Client: Which surface of the target does this minibinder cover?

Consultant: The target is a DUF5606 domain-containing protein from Bacteroidota. The binder covers a proline-containing loop and the helices on either side of it, a surface that mixes acidic side chains with nonpolar ones.

Client: Here is the target sequence: MKLSEIIAVTGLSGLYKVVTERKGGLIVESLADGKRRFAPQRKHQFAPLESMAMYTNDGDAEPLKKLFDRMNEQAEDNPAPATNASKDVLFEYIEDVLPNYDKEQVHSSDIKRLLKWYHFMKDNDLFADLSEEE

And here is the 92-residue starting binder: SKEKEKIFNEFLKMMGKSFKEGDKDKGNVGANYALKFAVKLNEEKYFKEFIKVAKKLKKEDLKIVFNLAEKILESTGNEKLKKLVEEIKKLL

Backbone model:
Amino acid sequence: MKLSEIIAVTGLSGLYKVVTERKGGLIVESLADGKRRFAPQRKHQFAPLESMAMYTNDGDAEPLKKLFDRMNEQAEDNPAPATNASKDVLFEYIEDVLPNYDKEQVHSSDIKRLLKWYHFMKDNDLFADLSEEE
Amino acid sequence: SKEKEKIFNEFLKMMGKSFKEGDKDKGNVGANYALKFAVKLNEEKYFKEFIKVAKKLKKEDLKIVFNLAEKILESTGNEKLKKLVEEIKKLL
């Protein structure tokens, strides 16, 4: 499975993959339990994880894939905090993962979203599934 | 500050409780952030409180804490943390 195949769906918890396109929406499969559902496009926004990035102080952005790589590289020596950690803890963590993050554009909600996706991926062993890429 | 002290105490409690319960992942998180905030606070009393909890850990868990402390020392160079690392090493 590739990161390009993973989507977030507004209004639904967790992460999904697209099974097929249908008129008016998508058939999506939960990456937690494998259950499939129809997600109407008029009720949901679909956000591919590969399109996500975090702003850096040089006017560029670090792709989510590289953020996950750095988080996994640090996991034993600098474990990710819980998503509900205080702002001080969240910013302490992101400074280690992306030292050049844009302090004016990156908010605590961006870090919480990153952590929510990371913990979901880790809890469901999805990083191992991504190892099939080149 | 008062907020940083609260964070330190919260994670120190998490470390002691979680390792005792066999939850190494939470114990690791607790140790990591207790140490990082002890360094930010930079007062002897927080390192002394950390050692009190660390002394109660099984050796396998104490080795995890030692490795975390060494990594944080490498990146920060904190002299009080250096003393803490030396004390933990004597317990191993």

How should I read your answers?

Consultant: Every effect on binding that I describe, like every structure, is computed rather than measured. Each variant is built on the current lead, the best design so far, and compared with it.

Client: What does N32T+Y33F do in the binder's second helix?

Consultant: It is predicted to be severely damaging. In the starting binder, Asn32 hydrogen-bonds to target Asn78 and rests against Pro79, while binder Tyr33 hydrogen-bonds to the Pro79 backbone and lies against Pro81 and Val89. The variant has no reliable placement. Losing the tyrosine hydroxyl or the asparagine amide could matter, but this pair cannot separate them.

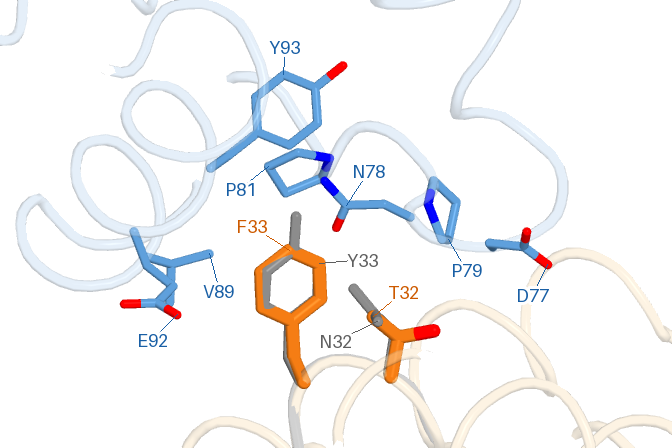
N32T+Y33F near target Asn78, Pro79, Pro81 and Val89, with old side chains gray, new ones orange and target residues blue. Throughout, dashed lines are the polar contacts of just the one model drawn; the description keeps to bonds found in a majority of the models.

Client: What about K36Y, a turn further along?

Consultant: That variant is expected to be a much weaker binder. Binder Lys36 hydrogen-bonds to target Asn78, lies along Glu92 and forms a salt bridge with Asp96. With tyrosine, the complex is uncertain. A rigid, uncharged ring probably cannot replace a flexible cation between these acidic residues.

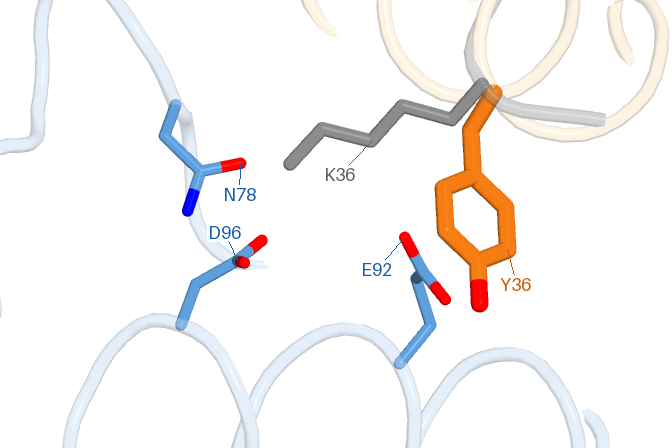
K36Y overlaid on the lead's pose, beside target Asn78, Glu92 and Asp96.

Client: And I7Y, in the first helix?

Consultant: It is expected to reduce affinity sharply. Binder Ile7 sits against target Asp88 and Val89, and no dependable arrangement emerges with tyrosine. My inference is that this spot suits a compact nonpolar side chain.

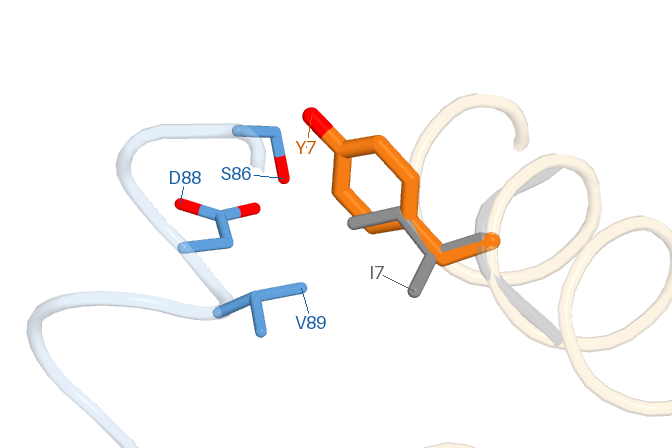
I7Y overlaid on the lead's pose, with target Ser86, Asp88 and Val89.

Client: How does K40H fare?

Consultant: The variant is predicted to bind far more weakly. Lys40, on the binder's second helix, makes a salt bridge with target Glu92. Histidine is shorter and mostly uncharged at neutral pH, so it probably cannot keep that pairing, though its own contacts are too uncertain to describe.

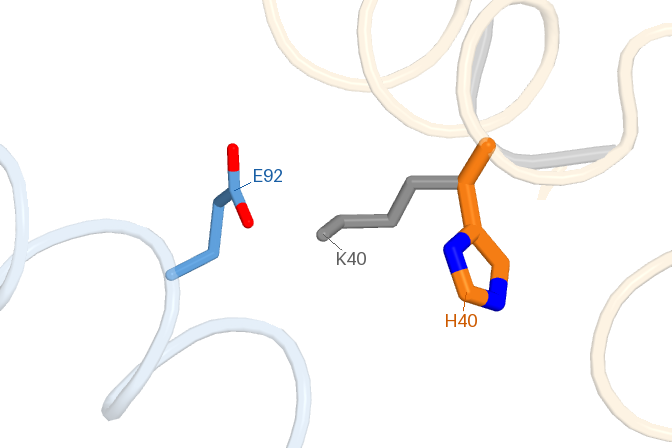
K40H superimposed on the lead's pose, next to target Glu92.

Client: What if histidine goes in at position 32, as N32H?

Consultant: That is predicted to be deleterious. Binder Asn32 offers a small amide to target Asn78 while fitting against Pro79. The histidine variant cannot be placed with confidence, and its ring may fit this loop less well.

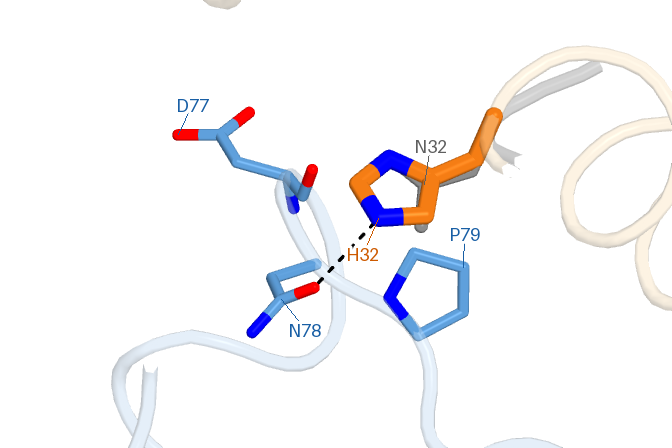
N32H beside target Asp77, Asn78 and Pro79.

Client: What happens with K4Y, near the start of the first helix?

Consultant: It is predicted to be beneficial. Binder Lys4 only grazes target Asp88, whereas Tyr4 settles against it. The broad ring plausibly supplies more contact surface than a mobile lysine, even beside an acidic residue. This variant becomes the current lead.

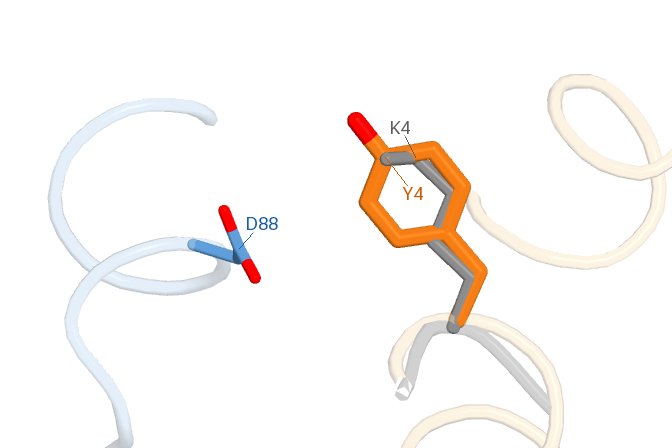
K4Y next to target Asp88.

Client: With Tyr4 in place, what does I7E+F11N do?

Consultant: The pair is expected to reduce affinity. In the binder's first helix, Ile7 contacts target Asp88 and Val89, and Phe11 also covers Val89. Glu7 gains a hydrogen bond to target Ser86 but brings negative charge close to Asp88, while Asn11 hardly reaches Val89. Binder Val29 picks up target Pro81, but binder Tyr4, Asn28 and Phe37 lose their respective contacts with Asp88, Glu76 and Glu92. Repulsion and lost nonpolar cover are both plausible causes.

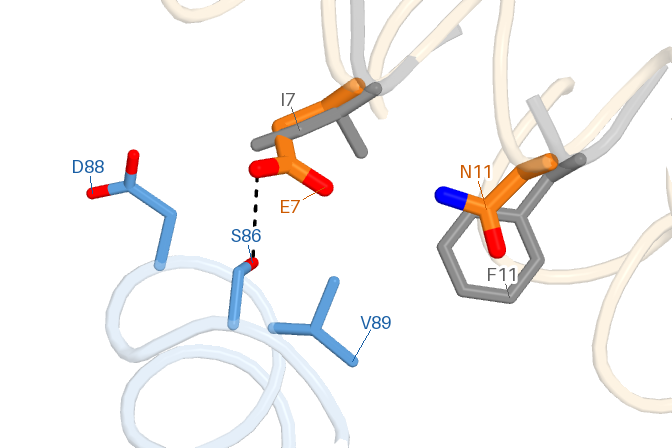
I7E+F11N with target Ser86, Asp88 and Val89.

Client: And N28R, early in the second helix?

Consultant: This variant is predicted to bind much more tightly, and it becomes the current lead. The contacts do not explain why. Binder Asn28 hydrogen-bonds to the backbone of target Glu76 and touches Pro79, while Arg28 merely brushes both. Longer-range attraction to the acidic surface is one possibility.

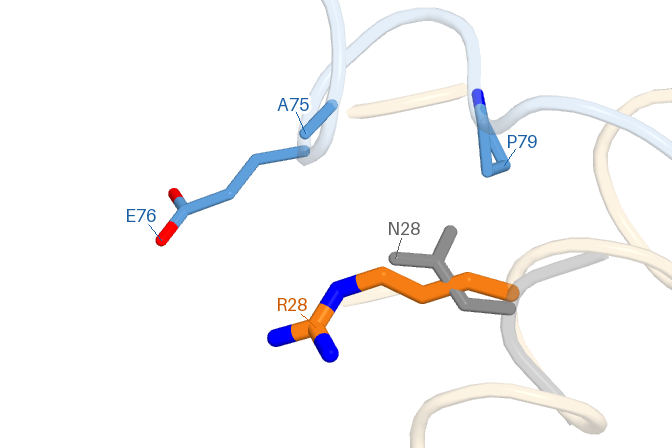
N28R near target Ala75, Glu76 and Pro79.

Client: What about K71Q, in the fourth helix?

Consultant: It is predicted to be highly deleterious. In the current lead, Lys71 lies against target Asp77 and forms a salt bridge with it. The glutamine variant has no trustworthy pose. Glutamine is polar but uncharged, which suggests that the charge matters here.

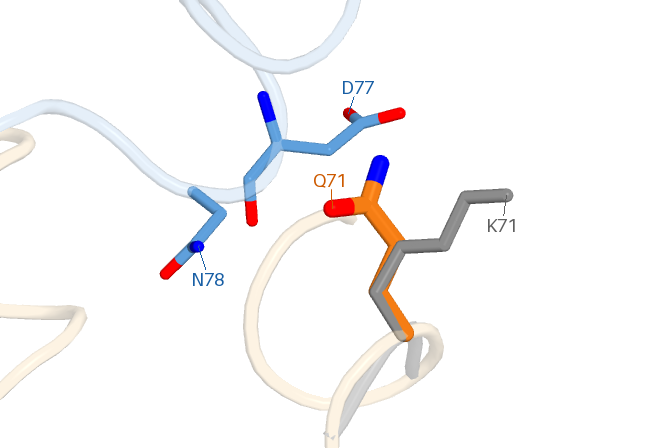
K71Q overlaid on the lead's pose, with target Asp77 and Asn78.

Client: How does K40L compare with the current lead?

Consultant: It is expected to be a far weaker binder. Leucine cannot reproduce the salt bridge from binder Lys40 to target Glu92, and the complex becomes uncertain. Together with the histidine result, this points to a need for a long, positive side chain.

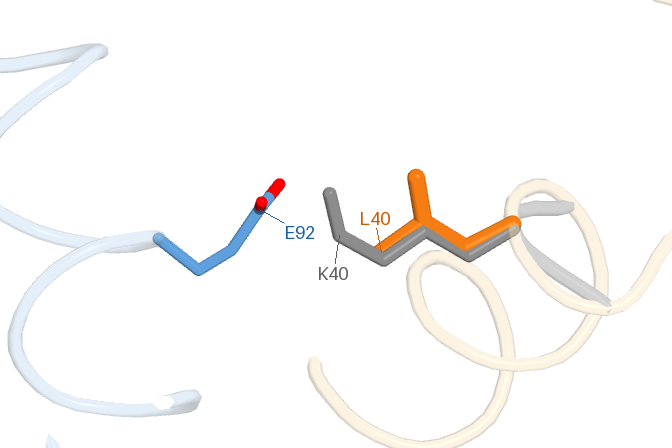
K40L superimposed on the lead's pose, beside target Glu92.

Client: What comes of K26R+R28K, both in the second helix?

Consultant: The swap is predicted to be damaging. Binder position 26 makes no consistent target contact with either residue. Lys28 gains a hydrogen bond to the backbone of target Glu76, which Arg28 only skims, while binder Tyr33 loses contact with target Glu92. Net charge is unchanged, so the shape or placement of the charged groups may matter, but neither change can be blamed alone.

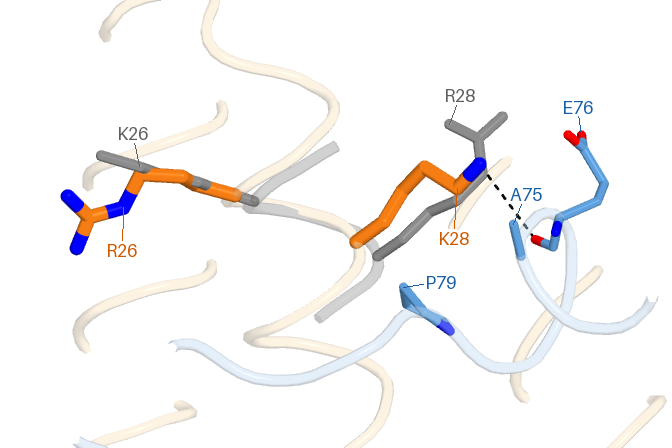
K26R+R28K, with target Ala75, Glu76 and Pro79.

Client: What does Y33F do by itself?

Consultant: It is expected to reduce affinity greatly. Binder Tyr33 rests against target Pro81, Val89 and Glu92 and hydrogen-bonds to the Pro79 backbone. Phenylalanine lacks only the hydroxyl, yet the variant cannot be placed reliably. In this particular lead, that hydrogen bond seems to help hold the binder on the loop.

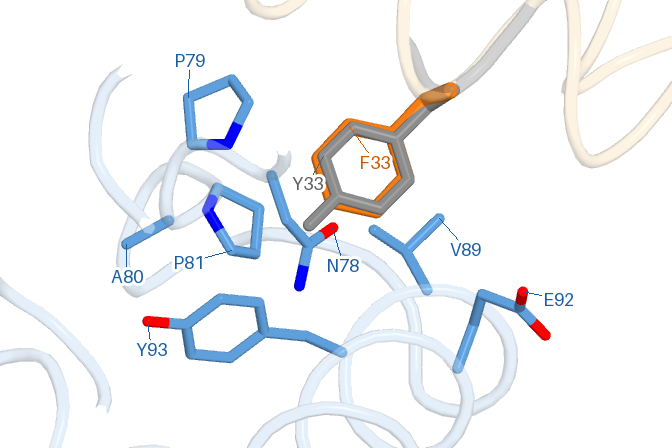
Y33F overlaid on the lead's pose, among target Pro79, Pro81, Val89 and Glu92.

Client: And F11Y+S75K, in the first and fourth helices?

Consultant: Together they are predicted to be advantageous, and both are carried into the current lead. Binder Tyr11 covers target Val89 as Phe11 does. Binder Ser75 has no lasting target contact, but Lys75 reaches Asp96 in a salt bridge. Elsewhere, binder Arg28 settles against target Glu76, and binder Asn32 loses its hydrogen bond to Asn78. The new salt bridge is a plausible contributor, though no variant isolates it.

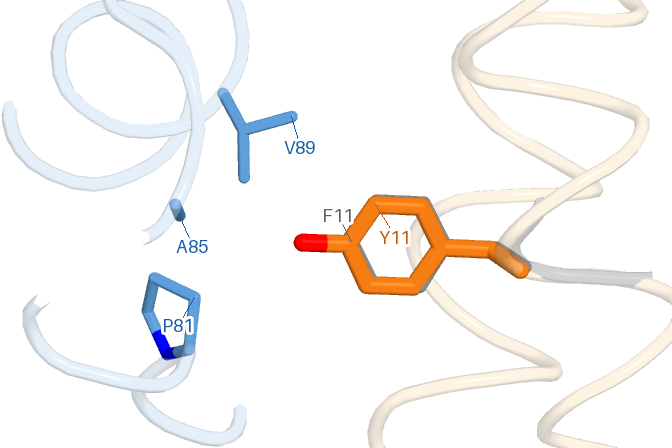
F11Y near target Pro81, Ala85 and Val89.

Client: What is the effect of K36S on that lead?

Consultant: The variant is predicted to bind much more weakly. Binder Lys36 still engages target Asn78, Glu92 and Asp96, and serine leaves the pose unresolved. It probably lacks both the reach and the charge, and binder Lys75 apparently cannot make up for them.

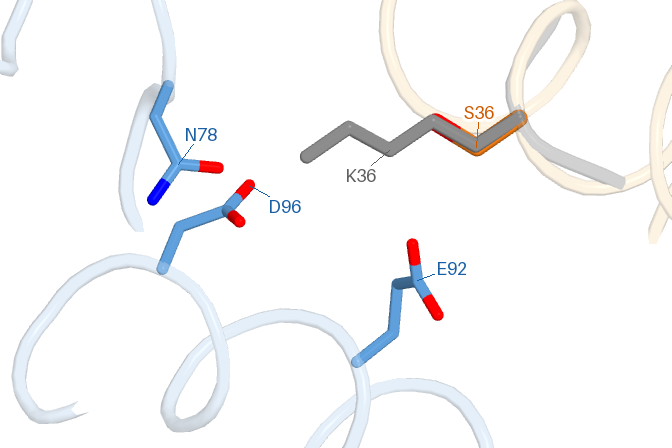
K36S superimposed on the lead's pose, with target Asn78, Glu92 and Asp96.

Client: What about R28S+K36N?

Consultant: That combination is predicted to be strongly deleterious. It removes binder Arg28 from beside target Glu76 and binder Lys36 from its salt bridge with Asp96, and no credible complex emerges. Losing positive charge against this acidic surface is a likely cause, but each change's share is unknown.

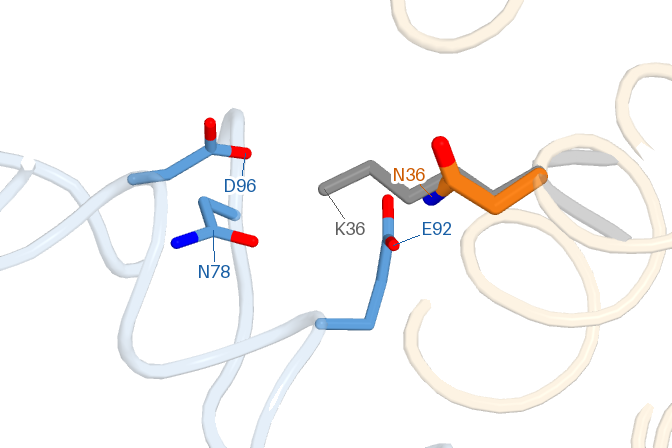
K36N overlaid on the lead's pose, near target Asn78, Glu92 and Asp96.

Client: How does Y33F+K36R turn out?

Consultant: It is predicted to be about neutral, so the current lead stays. Binder Phe33 loses the hydrogen bond to target Pro79 but keeps Pro81, Val89 and Glu92 and adds Tyr93. Binder Arg36 gives up target Asn78 and forms salt bridges with both Glu92 and Asp96. Binder Lys40 and Lys75 also gain packing against Glu92 and Asp96, respectively. The hydroxyl is therefore dispensable in some settings. Arg36 may compensate, but Tyr11 and Lys75 are also absent from the lone Y33F variant, so the credit is uncertain.

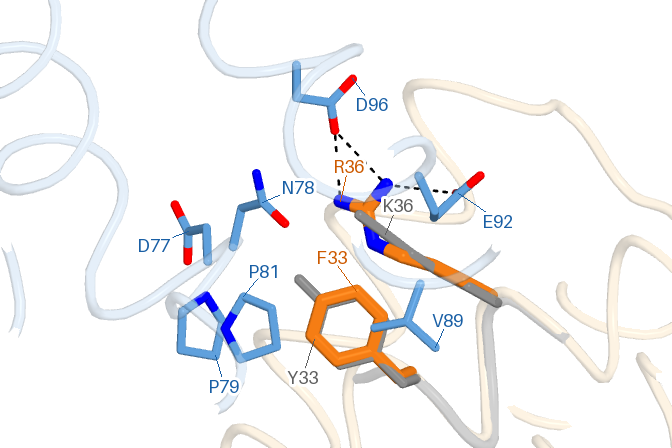
Y33F+K36R among target Asn78, Pro79, Pro81, Val89, Glu92 and Asp96.

Client: And N32Y?

Consultant: That variant is expected to be a weaker binder. In the current lead, Asn32 simply rests on target Pro79. Tyr32 keeps that contact, lies against Asn78 and hydrogen-bonds to Asn78 and Asp96. However, binder Lys36 loses its bond to Asn78 while gaining a salt bridge with Glu92, and binder Tyr33 and Leu68 lose contact with target Glu92 and Asp77, respectively. The larger ring seems to make its contacts at its neighbours' expense.

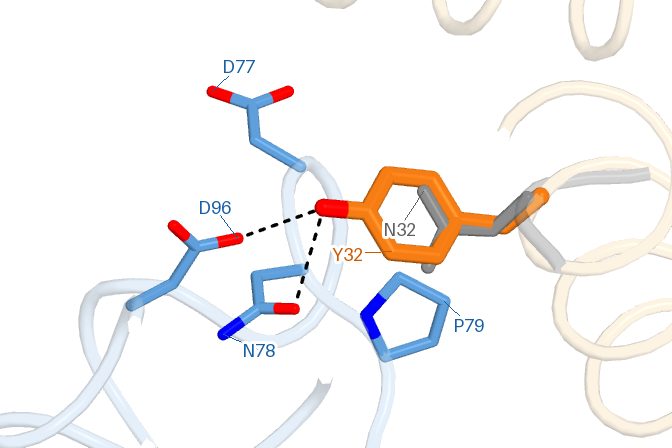
N32Y beside target Asp77, Asn78, Pro79 and Asp96.

Client: Which design ranks best overall?

Consultant: The one carrying K4Y+F11Y+N28R+S75K. It is predicted to bind far more tightly than the start, with a confidently modelled interface. Its sequence is: SKEYEKIFNEYLKMMGKSFKEGDKDKGRVGANYALKFAVKLNEEKYFKEFIKVAKKLKKEDLKIVFNLAEKILEKTGNEKLKKLVEEIKKLL

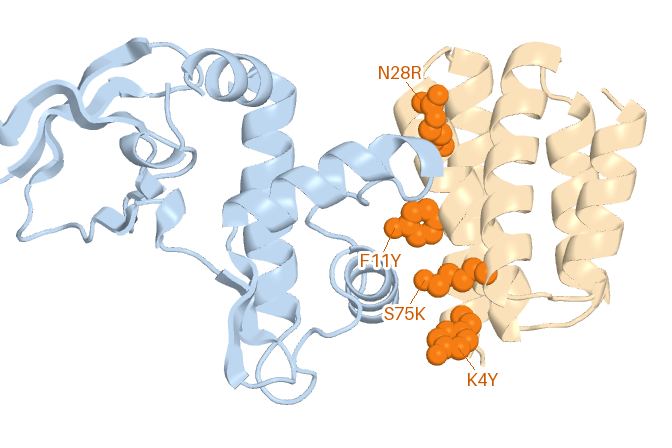
The whole final complex, with the target pale blue, the binder pale orange and side chains that differ from the start as orange spheres.

Client: So what does this target want from a binder?

Consultant: The predictions favor long, positive side chains facing its acidic residues: binder Lys36 at target Glu92 and Asp96, Lys40 at Glu92, and Lys71 at Asp77. They also favor binder Arg28 near Glu76 and, in company with Tyr11, Lys75 at Asp96.

For the nonpolar patch, they favor binder Ile7, Tyr11, Tyr33 and Phe37 around target Val89, with binder Tyr4 against neighbouring Asp88, although the case for Phe37 rests on contacts alone. Along the target's loop, they favor a small asparagine at binder position 32 and tyrosine at 33, where phenylalanine is tolerated only in a variant that also carries Arg36, Tyr11 and Lys75.

They argue against removing the charge at binder positions 36, 40 or 71, putting a ring at 32 or 7, or making 7 and 11 polar together. An added hydrogen bond is no assurance of higher predicted affinity, especially when neighbouring contacts are lost.